# Editing a minibinder against a Chloroflexota response regulatory domain

The target is a response regulatory domain-containing protein from Chloroflexota.

Target sequence: MRRLQILFVDNDANVHSRMQQALERDFAVQCVRSIHEAVSYLNAPVLPDILITEVMIGQENGLDLCRYVRGISTLRHLPIMLLTSRTALQDKVAGFSAGADDYVVKPFDPHHLTARIRLLSRIKRIERKASNNPGINA

Starting binder sequence: ERDFDDFDEALLRELRRLRRRYRRMRRLFREAVERFNARYPSGGGDDDDGDDWPPFFEEIDREYFKPRERMLEEFIDELEFRRRRKHQ

All structures and outcomes here are computed predictions about the binding interface, not measurements.

## Design 1: Glu14Gln + Gly50Ala

With Glu14Gln + Gly50Ala, the binder performs about the same as the start in silico. The first edit removes a charge from helix 1, and the second adds a methyl group to a loop. Neither sequence can be placed reliably on the target, so there are no contacts to interpret. The start remains the running best.

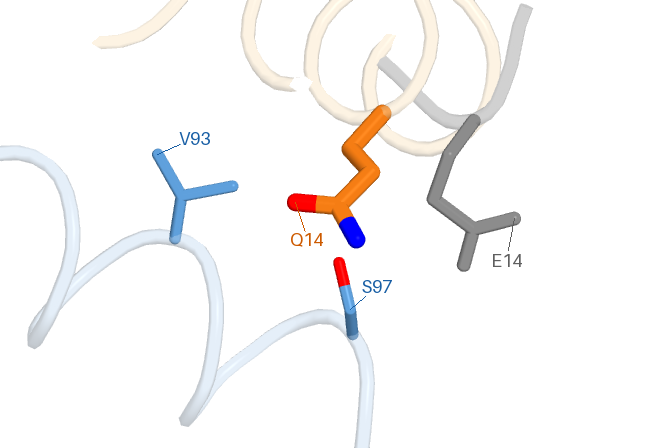
Glu14Gln is shown with the old side chain in gray, the new one in orange, and target residues Val93 and Ser97 in blue. Throughout, dashed lines are the polar contacts of just the one model drawn; only those that persist from model to model count as bonds in the text.

## Design 2: Tyr64Phe

Tyr64Phe leaves the prediction essentially unchanged. This helix 2 position keeps its aromatic ring and loses its hydroxyl, but where the binder sits remains uncertain. The edit is not kept.

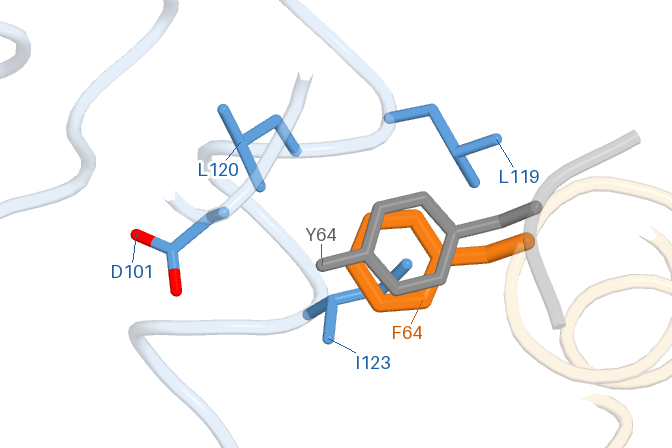
Tyr64Phe is shown with target residues Asp101, Leu119, Leu120 and Ile123.

## Design 3: Tyr22Phe

Tyr22Phe outperforms the start in silico. The binder now takes a credible position, with Phe22 in helix 1 resting against the target's Phe96. Burying a hydroxyl without a hydrogen-bond partner is costly, so a plain ring may suit this nonpolar neighbour better. This design becomes the running best.

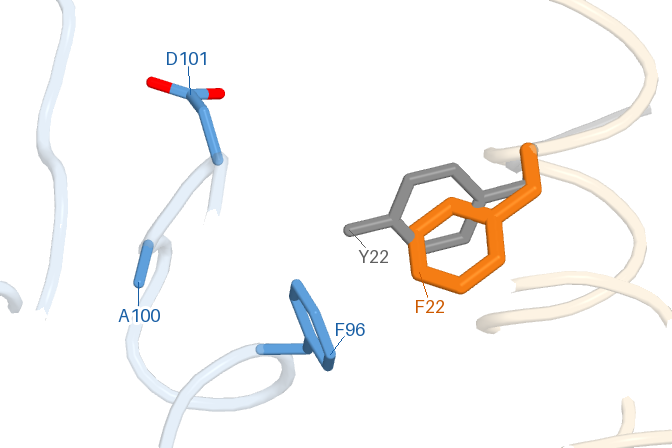
Tyr22Phe is shown with target residues Phe96, Ala100 and Asp101.

## Design 4: Ala32Leu

The modelled interface deteriorates with Ala32Leu. In helix 1, Ala32 lies against the target's Ile126, whereas the larger leucine meets Ala130 instead. The binder's Leu11 gains contact with target Gln90, but its Asp52 loses a salt bridge to target Arg122. The added bulk may nudge this version of the binder into a poorer fit, and Ala32 stays.

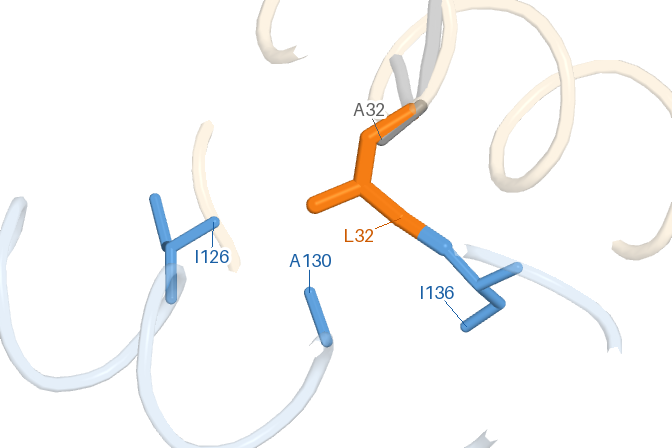
Ala32Leu is shown with target residues Ile126, Ala130 and Ile136, with the old binder overlaid on the new pose.

## Design 5: Glu31Asp

Glu31Asp makes no appreciable difference in silico. Glu31, in helix 1, only grazes the target's Asn137, and the shorter aspartate has no consistent partner. Elsewhere, the binder's Tyr64 gains contact with target Leu120. Position 31 seems peripheral, and the running best is unchanged.

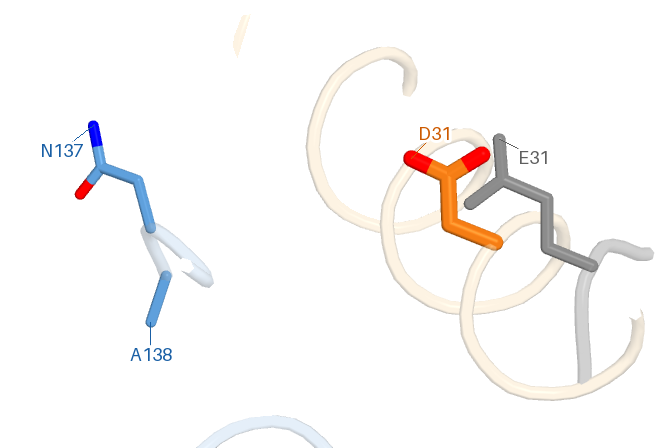
Glu31Asp is shown with target residues Asn137 and Ala138.

## Design 6: Met71Arg

Met71Arg is expected to reduce affinity. From helix 2, Met71 nestles against the target's Leu89, Lys92 and Phe96, and with arginine there the binder's placement becomes uncertain again. A positive charge is probably unwelcome beside two hydrophobic side chains and a lysine. Methionine is retained.

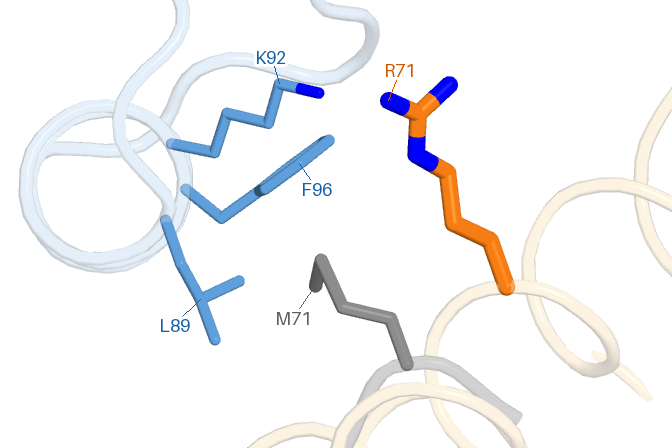
Met71Arg is shown with target residues Leu89, Lys92 and Phe96.

## Design 7: Phe29His

Phe29His outperforms the running best by a wide margin in silico. Phe29, in helix 1, contacts the target's Ile123 and Ile126. Histidine keeps both and also reaches target Glu127, forming a hydrogen bond with it. A ring with polar nitrogens plausibly suits this boundary between nonpolar and polar surface.

The binder also shifts. Its Tyr64 gains contact with target Leu120, its Asp52 loses the salt bridge to target Arg122, and its Trp53 leaves target Ile126. The gain may therefore reflect the new seating more than any one bond. His29 is carried forward.

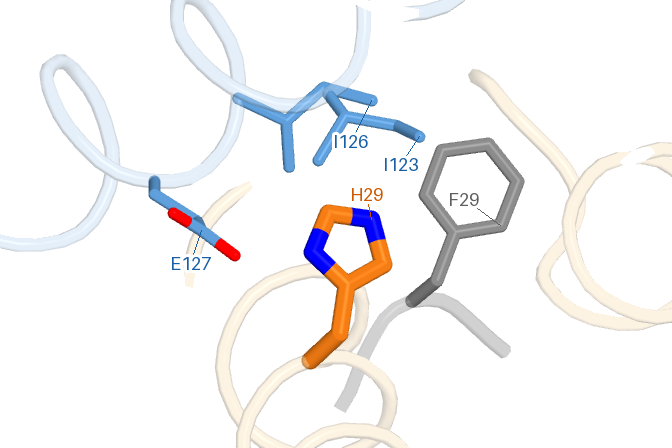
Phe29His is shown with target residues Ile123, Ile126 and Glu127.

## Design 8: Leu18Asn + Arg21Lys

Leu18Asn + Arg21Lys is predicted to reduce affinity sharply. In helix 1, Leu18 covers the target's Val93 and Phe96, while Arg21 hydrogen-bonds to the backbone of that same phenylalanine. After the edits, the binder has no dependable placement. Asparagine is a poor match for a hydrophobic patch, and lysine lacks arginine's reach and hydrogen-bonding geometry. Either could be responsible, and both are discarded.

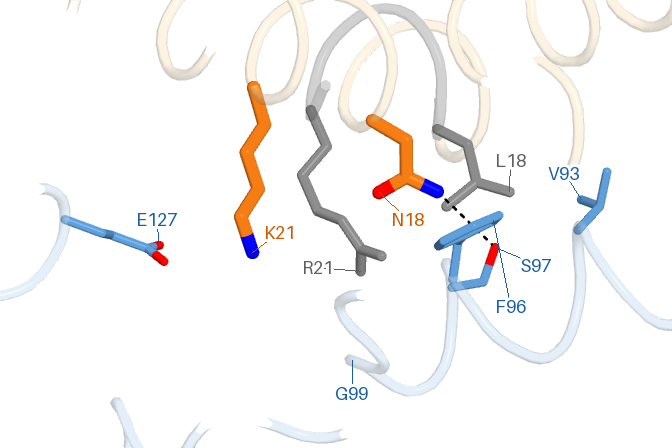
Leu18Asn + Arg21Lys is shown with target residues Val93, Phe96, Ser97, Gly99 and Glu127.

## Design 9: Leu72Phe + Phe75Ala

The modelled interface improves with Leu72Phe + Phe75Ala, both in helix 2. Leu72 has no lasting contact with the target, but Phe72 reaches its Phe96. At position 75, alanine still touches target Leu89, as the phenylalanine does. Moving the bulk about one helical turn may fit the surface better, though the two edits cannot be credited separately.

The binder's Arg68 also gains contact with target Phe96 and a salt bridge to target Asp102. Its His29 trades the hydrogen bond with target Glu127 for one to the backbone of target Ile123. This design becomes the running best.

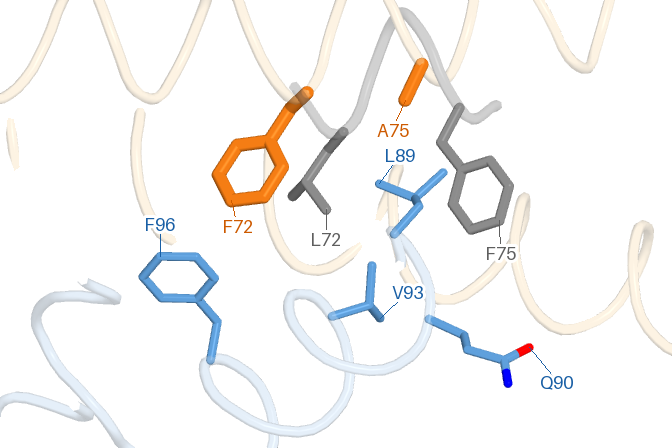
Leu72Phe + Phe75Ala is shown with target residues Leu89, Gln90, Val93 and Phe96.

## Design 10: Glu31Arg

Glu31Arg neither helps nor hurts noticeably in silico. Glu31 now has no regular partner on the target, and arginine merely brushes Ile136, Asn137 and Ala138 at the end of the target chain. Tolerance of both shortening and charge reversal suggests that this position contributes little. Glu31 stays.

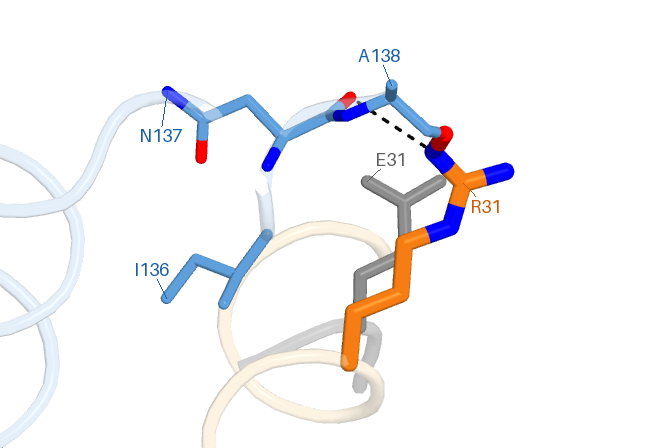
Glu31Arg is shown with target residues Ile136, Asn137 and Ala138.

## Design 11: Tyr64Asn + Arg68Ile

Tyr64Asn + Arg68Ile underperforms the running best by a large margin in silico. In helix 2, Tyr64 lies against the target's Asp101 and Ile123 and hydrogen-bonds to the Asp101 backbone. Arg68 contacts target Phe96 and pairs with target Asp102, although it sits near the like-charged target Arg116.

The edited binder adopts a different pose. Asn64 touches target Phe96 and bonds to the backbone of target Tyr103, while Ile68 meets target Lys92, Val93 and Phe96. Losing the ring at 64, the polar partner for Asp102, or both may undo the earlier arrangement. Neither edit is kept.

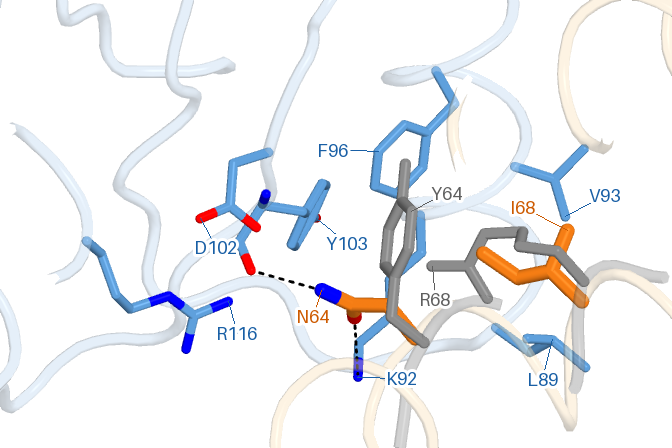
Tyr64Asn + Arg68Ile is shown with target residues Leu89, Lys92, Val93, Phe96, Asp102, Tyr103 and Arg116, with the old binder overlaid on the new pose.

## Design 12: Ala32Leu + Arg68His

Ala32Leu + Arg68His is expected to leave affinity about where it is. Ala32 now only skims the target's Ile126 and Ala130, while leucine rests against both and against Ile136. His68 keeps the contact with target Phe96, replaces the salt bridge to target Asp102 with a hydrogen bond, and avoids the like-charge pairing with target Arg116.

Leucine may fit more easily than in design 4 because the binder has since shifted, or the two edits may offset each other. The running best stands.

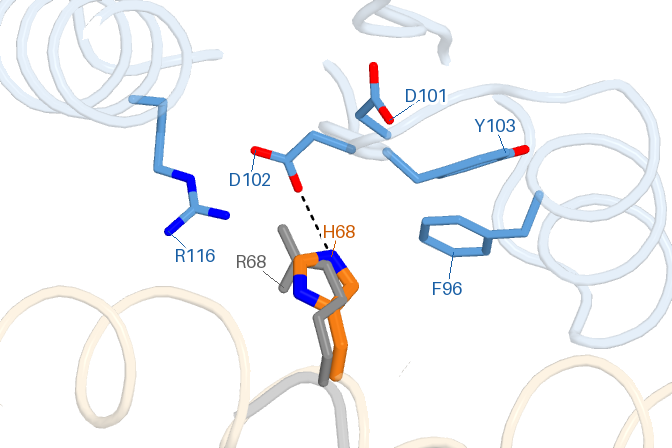
Arg68His is shown with target residues Phe96, Asp101, Asp102, Tyr103 and Arg116.

## Design 13: Glu14Gln

The modelled interface holds steady with Glu14Gln, now tried alone. Glutamine keeps the glutamate's contact with target Val93 but loses its hydrogen bond to target Ser97. The binder's His29 also loses its bond to the backbone of target Ile123. Neither bond appears essential, and Glu14 is retained.

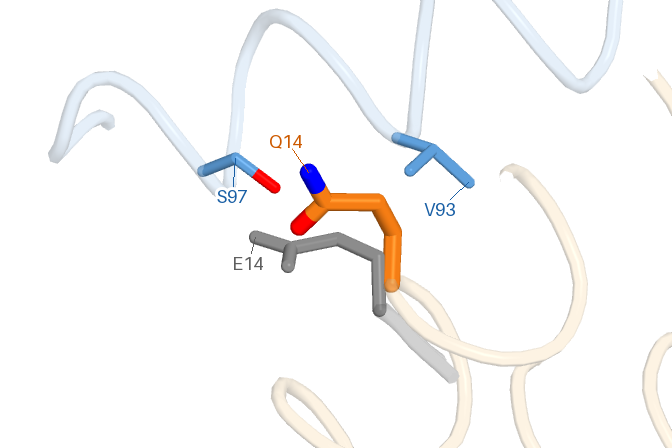
Glu14Gln is shown with target residues Val93 and Ser97.

## Design 14: Leu15Phe + His29Leu

With Leu15Phe + His29Leu, the modelled interface deteriorates severely. Both helix 1 positions keep their neighbours on the target: Leu89 and Val93 for position 15, and Ile123, Ile126 and Glu127 for position 29. Leu29 cannot make histidine's hydrogen bond to the Ile123 backbone, but design 13 loses that bond at no evident cost.

The contacts therefore do not explain so large a drop. Phe15 may be too bulky, or leucine may lack the shape and polarity that suit position 29. Both edits are dropped.

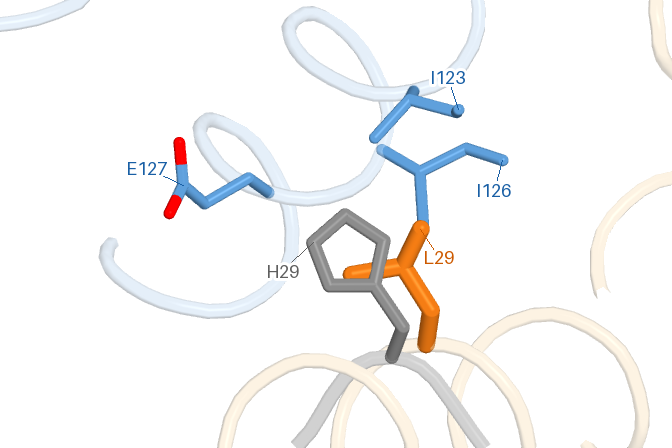
His29Leu is shown with target residues Ile123, Ile126 and Glu127.

## Design 15: Ile60Ala + Tyr64Phe

Ile60Ala + Tyr64Phe performs on a par with the running best in silico. In helix 2, Ala60 still touches the target's Ile123. Phe64 gives up the hydrogen bond to the target's Asp101 backbone, but keeps contact with Asp101 and Ile123 and adds Asp102 and Leu120. The ring thus seems more important than the hydroxyl.

Elsewhere, the binder's Leu11 leaves target Leu89, and its His29 loses both the backbone bond to target Ile123 and contact with target Glu127. The edits are not carried forward.

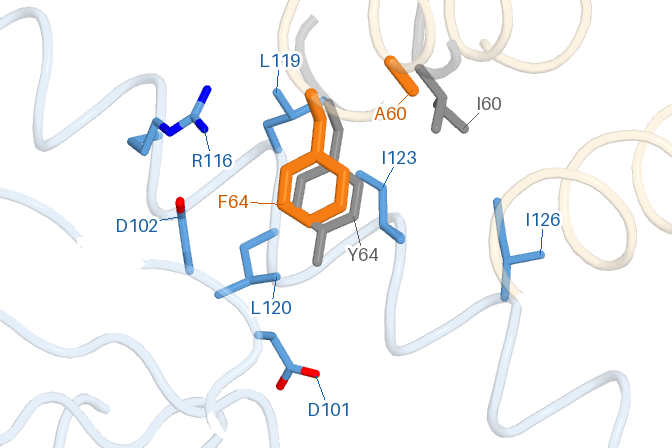
Ile60Ala + Tyr64Phe is shown with target residues Asp101, Asp102, Arg116, Leu119, Leu120, Ile123 and Ile126.

## Design 16: Ile60Ala

Ile60Ala alone has little predicted effect on affinity. Like isoleucine, alanine contacts the target's Ile123, so the extra bulk appears dispensable. The binder's His29 again loses its bond to that residue's backbone and its contact with target Glu127, showing that these changes do not require Tyr64Phe. Ile60 stays.

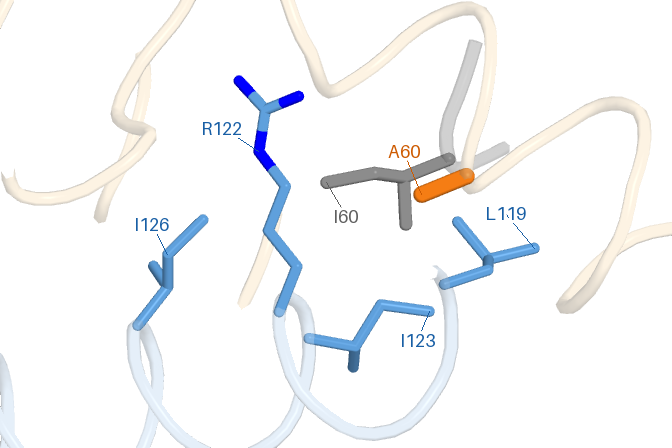
Ile60Ala is shown with target residues Leu119, Arg122, Ile123 and Ile126.

## The final design

The overall best is design 9, which carries Tyr22Phe + Phe29His + Leu72Phe + Phe75Ala. It far outperforms the start in silico, and its interface is predicted with confidence.

Final binder sequence: ERDFDDFDEALLRELRRLRRRFRRMRRLHREAVERFNARYPSGGGDDDDGDDWPPFFEEIDREYFKPRERMFEEAIDELEFRRRRKHQ

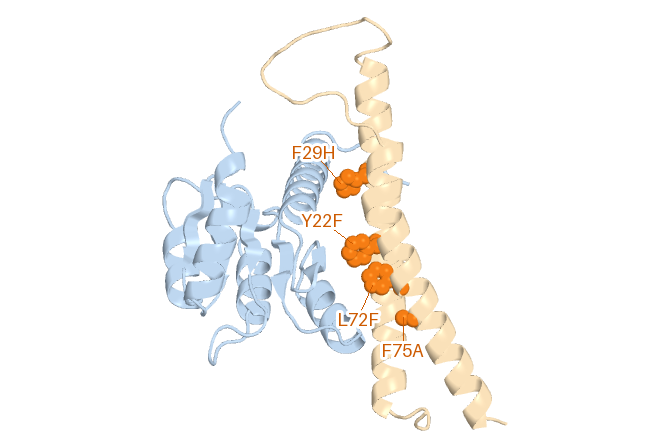
The whole final complex is shown with the target in pale blue, the binder in pale orange, and the side chains that differ from the start as orange spheres.

## What this target wants from a binder

The predictions favor hydrophobic cover over the target's Leu89, Val93 and Phe96. The binder's Leu18, Phe22, Met71 and Phe72 gather around target Phe96, with Arg21 bonding to its backbone. Leu11, Leu15 and the small Ala75 extend the binder's cover to target Leu89.

At the target's Ile123, Ile126 and Glu127, the predictions favor histidine at binder position 29, clearly preferring it to phenylalanine even though its individual hydrogen bonds come and go. Between the two patches, they favor an aromatic ring at binder position 64 and a side chain at 68, arginine or histidine, that can touch target Phe96 while bonding to target Asp102. The binder's Glu59 also forms a salt bridge with target Arg122, though no edit tests it. Binder positions 14, 31 and 60 tolerate the substitutions tried.

The predictions argue against a hydroxyl on the ring at binder position 22 and a positive charge at 71, and extra bulk at 32 brings no gain. The largest predicted losses come from Leu18Asn + Arg21Lys, Tyr64Asn + Arg68Ile and Leu15Phe + His29Leu, so these pairs are best avoided, although which edit in each does the damage remains unresolved.